A tryptophan on a loop of the toxin YoeB sits at the heart of this binding site, with a tyrosine close by. The binder that covers it is a 91-residue helical minibinder.

Target sequence: MKLIFAERAWEDYLYWQSTDKKILKRINILIKDIKRNPFEGIGDPEPLKYNWSGFWSRRITKEHRLVYTVKKDSILIAQCRFHY

Starting binder sequence: SEERSRQKTREMAKASPREVAEIKDFIRNMVTVIPHLNIPELKQLRTKAQALVRQANAAIPTAKDPKGLKEFIVLLKELIKRIKEAIAALQ

This is the structural model for those sequences.
Amino acid sequence: MKLIFAERAWEDYLYWQSTDKKILKRINILIKDIKRNPFEGIGDPEPLKYNWSGFWSRRITKEHRLVYTVKKDSILIAQCRFHY
Amino acid sequence: SEERSRQKTREMAKASPREVAEIKDFIRNMVTVIPHLNIPELKQLRTKAQALVRQANAAIPTAKDPKGLKEFIVLLKELIKRIKEAIAALQ
């Protein structure tokens, strides 16, 4: 299963890599759990509000969310910094 | 459904300027997602964006932040344009 970072998500990931490795570790744990259980598991998985069907979030911290969508052969990470 | 759409319109009308700013930021970021979507996914995203334009327009007369919603609509229309271009490039 492929893991794809959209441009914003990759910028967010690099931000965490350089500023807060605990948050980066949490993101990595969430991505691993998404690969195993796309719509259930850790981080309170929820569909996004405002009818963005196919997009989900998981809680990184109180202030930050991991936003993703699940495709047949891949997981696309749309954003991993700030709250949607 | 028509009732679900009216509920989302009411939710948009109540959105604070901070909440509107957050959804505008998300729409700007969605442009970066387009290169990774296939035609069925692009069509689904376009349909959702078009529905949001209608819901936001309907929300403006009673909105807490009508200026923010007008800006949101501009961003949605740009997203829709980019989705159409991506579909055309793939066909």
């Amino acid at each position: 299963m492929k893991l794809i970072f959209a441009e914003r998500a990759w910028e967010d990931y690099l931000y965490w890599q350089s500023t807060d490795k605990k948050i980066l570790k949490r993101i990595n744990i969430l991505i691993k759990d998404i690969k195993r259980n796309p719509f259930e598991g850790i981080g309170d998985p929820e569909p996004l509000k405002y009818n963005w069907s196919g997009f989900w979030s998981r809680r990184i911290t109180k202030e930050h969310r991991l936003v993703y969508t699940v495709k047949k052969d891949s997981i696309l990470i749309a954003q991993c910094r700030f709250h949607y | 459904s028509e009732e679900r759409s009216r509920q989302k319109t009411r939710e948009m009308a109540k959105a604070s300027p901070r909440e509107v700013a957050e959804i505008k930021d998300f729409i700007r970021n969605m442009v970066t997602v387009i290169p990774h979507l296939n035609i069925p996914e692009l069509k689904q995203l376009r349909t959702k964006a078009q529905a949001l334009v209608r819901q936001a327009n309907a929300a403006i007369p009673t909105a807490k932040d009508p200026k923010g919603l007008k800006e949101f609509i501009v961003l949605l229309k740009e997203l829709i344009k980019r989705i159409k271009e991506a579909i055309a490039a793939l066909q």

Nothing here is measured in a lab: the structures are predicted, and each effect is judged by how a model rates the interface.

At the start, binder residues F26 and I27 (helix 2), L45 and L52 (helix 3) and L76 (helix 4) surround that tryptophan, the target's W52. Helix 2 also runs past the target's helical residue R8 and onto its strands. Each step alters the best design so far, and a change is kept only if it improves on that design.

## Step 1: F26W

The binder's F26 rests against target residues L48, W52, V67 and Y84. With tryptophan in its place, the design is much less likely to bind, by the model. No reliable pose emerges, so there are no new contacts to read. The larger ring probably does not fit this enclosed space.

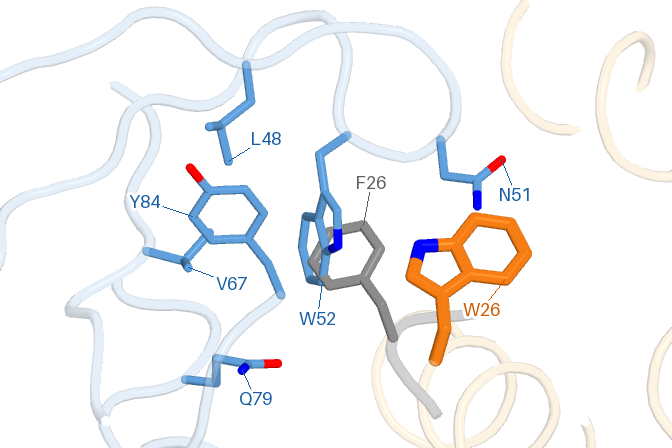
F26W, with the old side chain in gray, the new one in orange and target residues including L48, W52, V67 and Y84 in blue. Only one of the repeated predictions is pictured each time, with dashes for its possible hydrogen bonds; some don't hold up in repeat predictions, and the text doesn't count them.

## Step 2: I23Q

On helix 2, the binder's I23 lies against the target's Y50. The model finds the glutamine variant more likely to bind, and it becomes the best design so far. Q23 still touches Y50 and adds a hydrogen bond to the backbone of target Y84, though binder K8 loses its bond to target N51. An amide may suit this spot because it can both pack and reach polar partners.

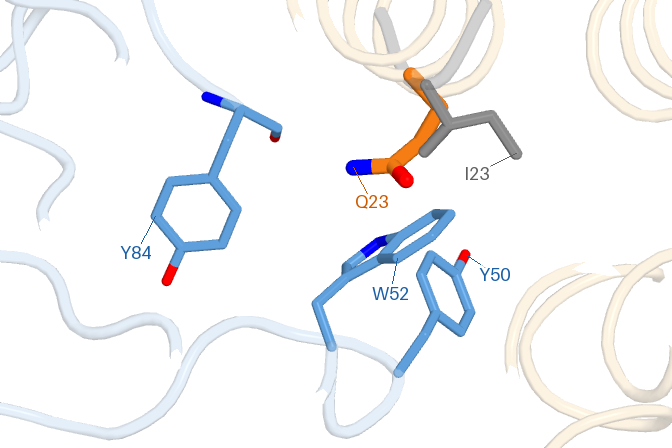
I23Q beside the target's Y50, W52 and Y84.

## Step 3: L52M

The binder's L52 contacts both Y50 and W52 of the target. Methionine leaves the predicted chance of binding about the same and is not kept. It touches the same rings, while target W52 gains a hydrogen bond from binder Q23 and loses contact with binder L76. One hydrophobic side chain seems to stand in for the other.

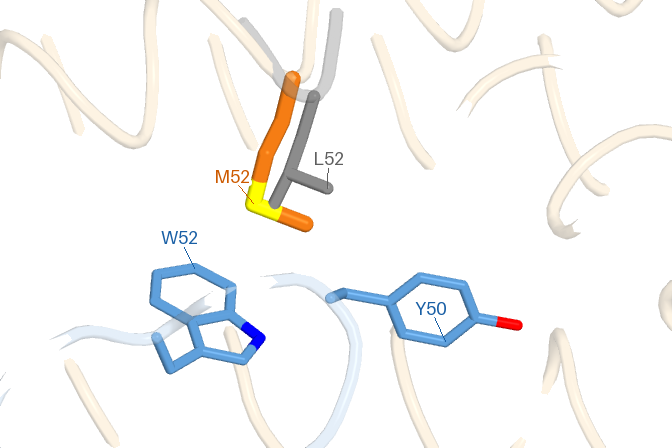
L52M with the target's Y50 and W52.

## Step 4: M30E

M30, on binder helix 2, leans on the target's F55. Glutamate here makes binding much less likely, and the model cannot place the binder with confidence. The likely cost is burying a negative charge against an aromatic ring, where it gives up water and gets little in return.

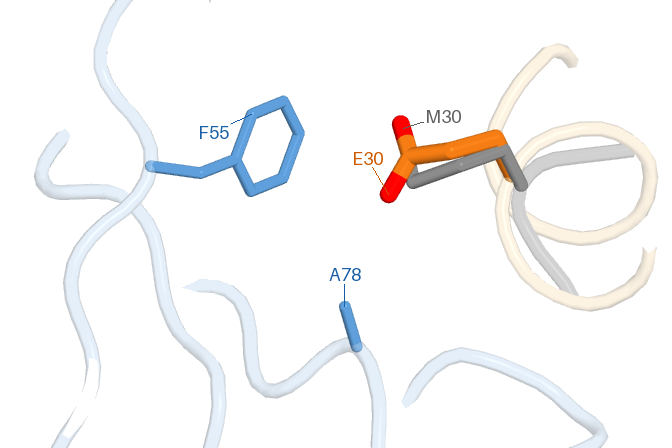
M30E laid onto the earlier design's pose, near the target's F55 and A78.

## Step 5: Q23F/I27D/E41D

Binder Q23 touches target Y50 and bonds to the backbone of Y84, binder I27 sits against target W52, and binder E41 forms a salt bridge with target K71. Changing all three gives a design much less likely to bind, by the model, with no dependable pose. Aspartate next to the tryptophan is a plausible culprit, but this step cannot separate the changes.

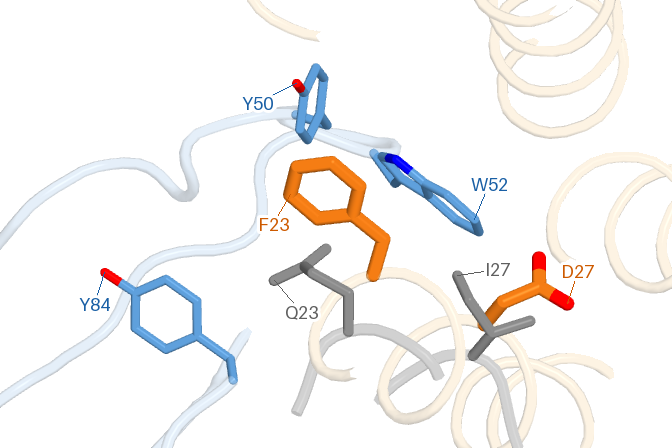
Q23F and I27D with the target's Y50, W52 and Y84.

## Step 6: E41W

Here only E41 changes, the helix 3 residue that pairs with the target's K71. The model rates binding as much less likely and settles on no clear pose. Tryptophan removes the charge and adds a bulky ring, and both may contribute.

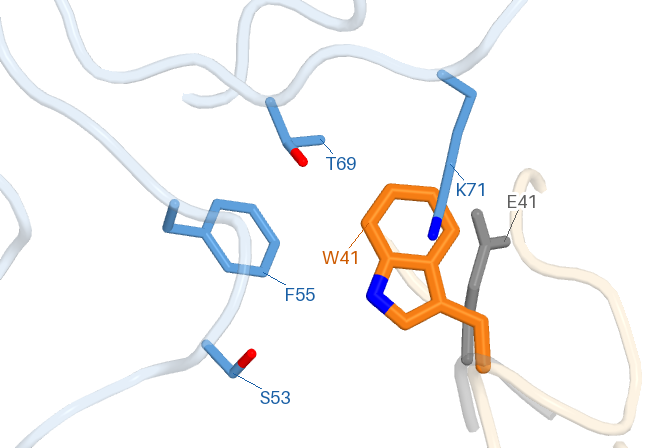
E41W among the target's S53, F55, T69 and K71.

## Step 7: E41Q

Glutamine has nearly the shape of binder E41, the partner of target K71, but no charge. This variant is less likely to bind, by the model. Q41 still touches K71, but the salt bridge is gone, as is the contact between binder F26 and target V67. Since size is preserved, the charge itself appears to matter. E41 stays.

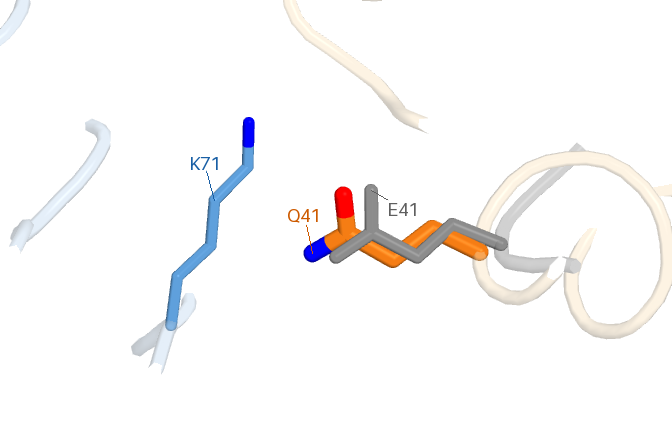
E41Q next to the target's K71.

## Step 8: Q44L

Q44, on binder helix 3, touches the target's S53 and hydrogen bonds to it. With leucine, the model sees binding as about equally likely, so the change is dropped. L44 only grazes S53, which suggests that the hydrogen bond is worth little.

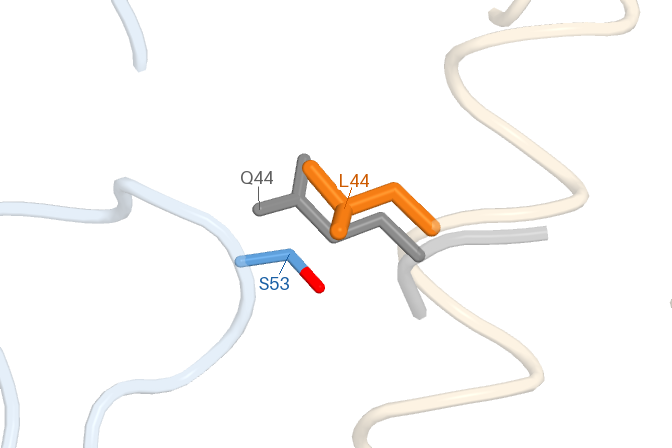
Q44L next to the target's S53.

## Step 9: I27Y

The binder's I27 lies directly against the target's W52. Tyrosine makes the design much less likely to bind in the prediction, and no trustworthy pose results. There is probably too little room beside the tryptophan for another large ring.

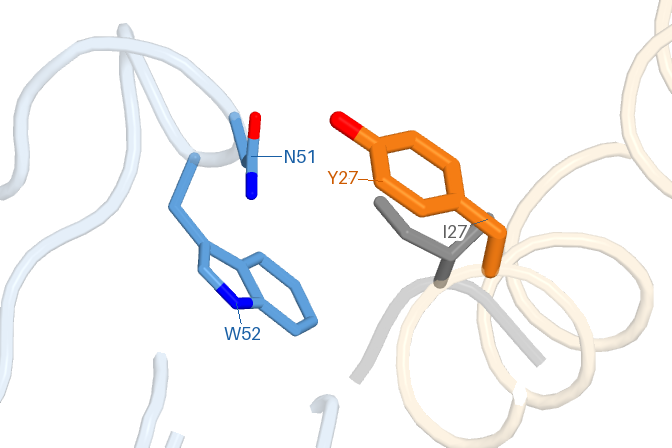
I27Y with the target's N51 and W52.

## Step 10: L45M

Binder L45 meets the target's W52 from helix 3. By the model, methionine makes binding neither more nor less likely, and leucine stays. M45 contacts target F55 instead, binder K48 gains a hydrogen bond to the backbone of target Y50, and binder F26 loses target V67. The exchanges seem to cancel.

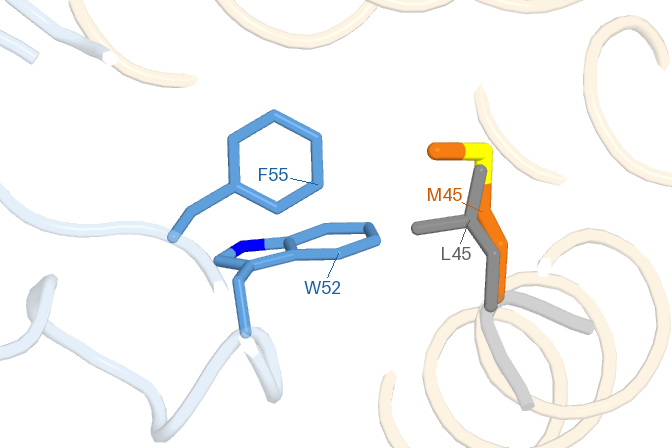
L45M with the target's W52 and F55.

## Step 11: L52E

This change puts a charge where binder L52 touches the target's Y50 and W52. The modelled likelihood of binding hardly moves, and the change is not kept. E52 touches and hydrogen bonds to target N51 and W52. Binder Q7 and Q55 also gain bonds to that loop, while binder M12 and Q23 lose contact with Y50. New polar contacts may offset the lost packing: unlike position 30, this position evidently offers a carboxylate some partners.

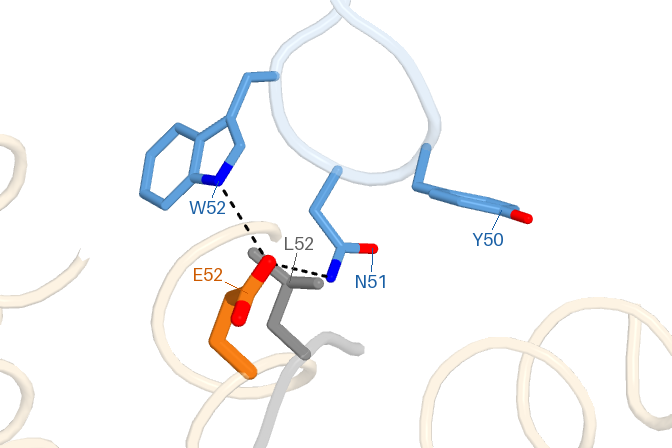
L52E beside the target's Y50, N51 and W52.

## Step 12: N29A

N29, on binder helix 2, hydrogen bonds to the target's R8 and Q79 and rests against R8. With alanine, the design is much more likely to bind, by the model, and becomes the best design so far. A29 fits against both R8 and Q79, and binder T32 gains a hydrogen bond to the backbone of R8. Farther off, binder M12 and Q23 lose target Y50, and Q23 loses its bond to target Y84.

A small side chain may let the helix settle closer, and alanine also favors a helix more than asparagine does. A hydrogen bond in a model is not always a net gain, since its partners must first shed water.

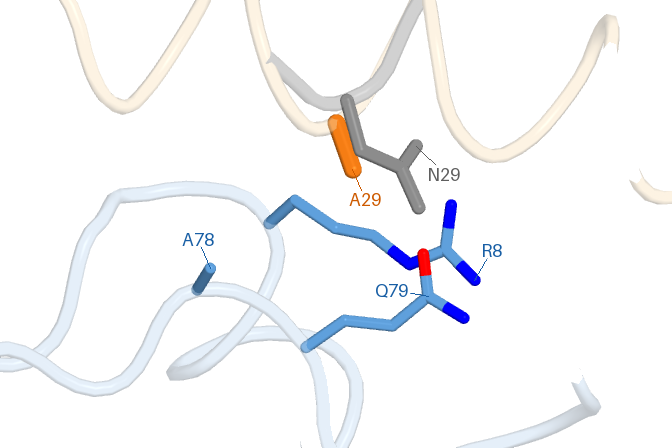
N29A with the target's R8, A78 and Q79.

## Step 13: L52M

Methionine is tried again, now in the design carrying I23Q/N29A, where binder L52 touches target N51 and W52. The model finds it about as likely to bind, so leucine remains. M52 contacts W52, binder Q23 regains target Y50 and bonds to W52, and binder L79 reaches W52, while binder K8 loses its packing with Y50. These shifts bring no apparent net benefit.

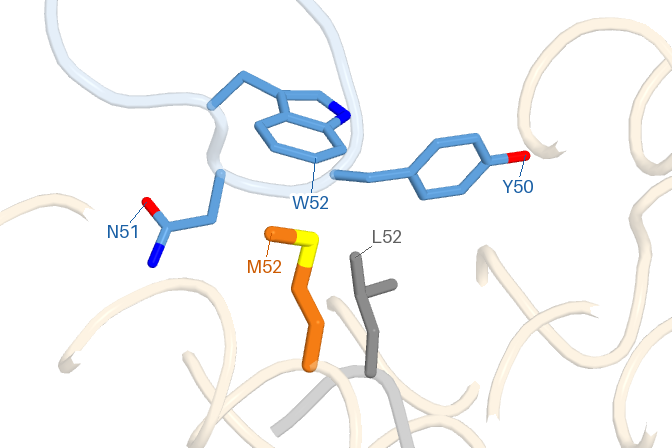
L52M near the target's Y50, N51 and W52.

## Step 14: F26I

The binder's F26 now touches target L48, W52, V67, Q79 and Y84. Isoleucine makes binding more likely, by the model, and is carried forward. I26 keeps only L48, but binder R18 and A21 now reach target F82, and binder M12 returns to target Y50. Read with step 1, this suggests that less bulk at position 26 lets the rest of helix 2 seat better.

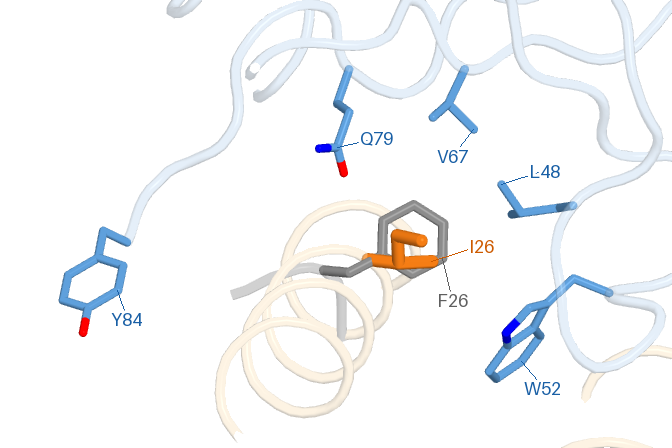
F26I among the target's L48, W52, V67, Q79 and Y84.

## Step 15: K8I/I27A/L52M

K8, on binder helix 1, only brushes the target's Y50. Binder I27 contacts target W52, and binder L52 contacts both rings. The triple variant is more likely to bind in the prediction and becomes the best design so far.

I8 now packs against Y50, A27 still touches W52, and M52 keeps both rings. W52 also gains a hydrogen bond from binder Q23 and a contact from binder I26, and binder K48 reaches target S53. The aromatic loop may be more snugly enclosed. No single change can take the credit, although L52M alone makes little difference in earlier designs.

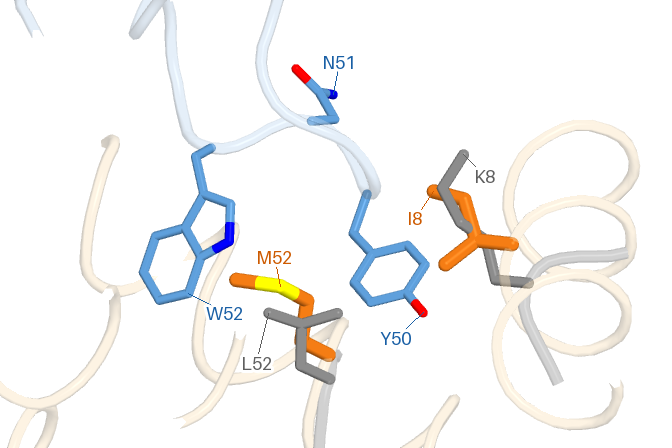
L52M and K8I with the target's Y50, N51 and W52.

## Step 16: D25Q

D25, on binder helix 2, forms a salt bridge with target R8, bonds to Q79 and the backbone of H83, and touches F82 and H83. Glutamine leaves the design about as likely to bind, by the model, and is not kept. Q25 loses the Q79 bond, trades the salt bridge for a hydrogen bond to R8 and retains the rest. A neutral polar group seems to be enough here.

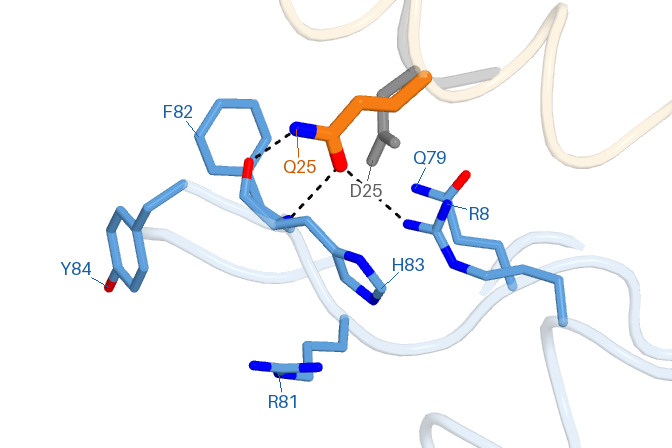
D25Q with target residues including R8, Q79, F82 and H83.

## Step 17: R28E

Also on helix 2, binder R28 hydrogen bonds to the backbone of the target's H83. Reversing the charge has little effect on the predicted chance of binding, and arginine stays. E28 makes no lasting contact with the target, and binder K48 loses target S53. The arginine's bond is probably dispensable.

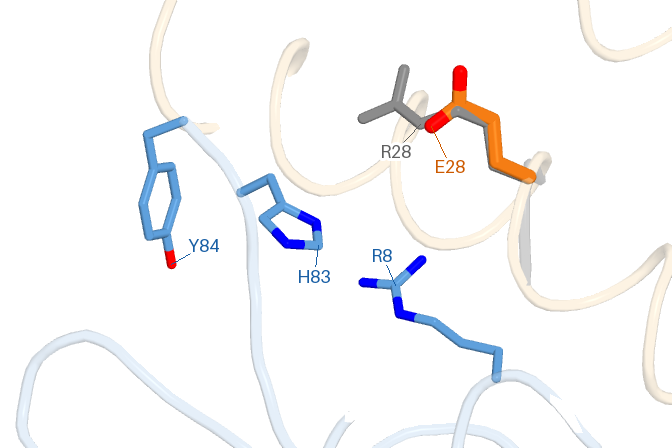
R28E near the target's R8, H83 and Y84.

## Step 18: K48L

K48, on binder helix 3, lies along the target's N51 and S53. The model judges the leucine variant about equally likely to bind, so it is set aside. Leucine keeps only the S53 contact, suggesting that neither the charge nor the N51 contact counts for much.

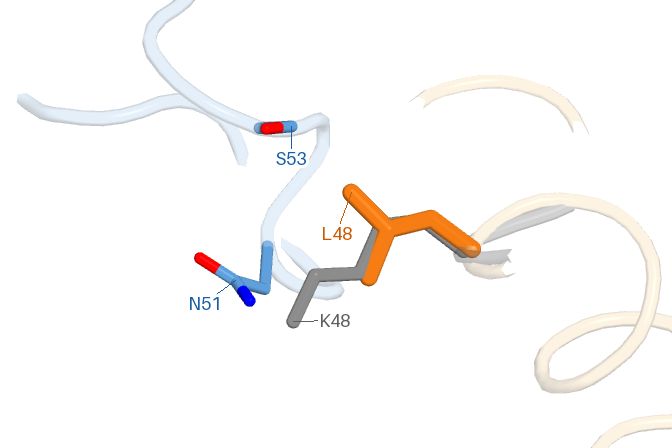
K48L with the target's N51 and S53.

## What this target wants

The best design overall comes from step 15 and carries K8I/I23Q/F26I/I27A/N29A/L52M. By the model, it is much more likely to bind than the start, and its interface is predicted with confidence.

Final binder sequence: SEERSRQITREMAKASPREVAEQKDIARAMVTVIPHLNIPELKQLRTKAQAMVRQANAAIPTAKDPKGLKEFIVLLKELIKRIKEAIAALQ

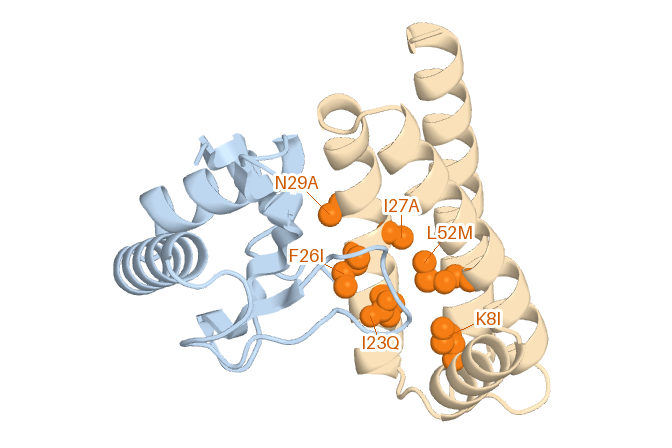
The final complex, with the target in pale blue, the binder in pale orange and side chains that differ from the start as orange spheres.

The predictions favor a largely hydrophobic cradle for the target's W52, built from binder positions 26, 27, 30, 45 and 52 and backed by F72, L76 and L79 of helix 4. Binder I8 and M12 cover the target's Y50, and glutamine at 23 reaches both rings. Along helix 2 they favor modest side chains: alanine at 29 against target R8 and Q79, isoleucine at 26, and alanine or isoleucine at 27. They also favor keeping methionine at 30 against target F55 and glutamate at 41 opposite target K71.

The changes to avoid are large rings at binder positions 26, 27 and 41, a negative charge at 30 and possibly at 27, and loss of the charge at 41. Binder positions 25, 28, 44, 45, 48 and 52 tolerate the substitutions tried, so the predictions leave the most freedom there.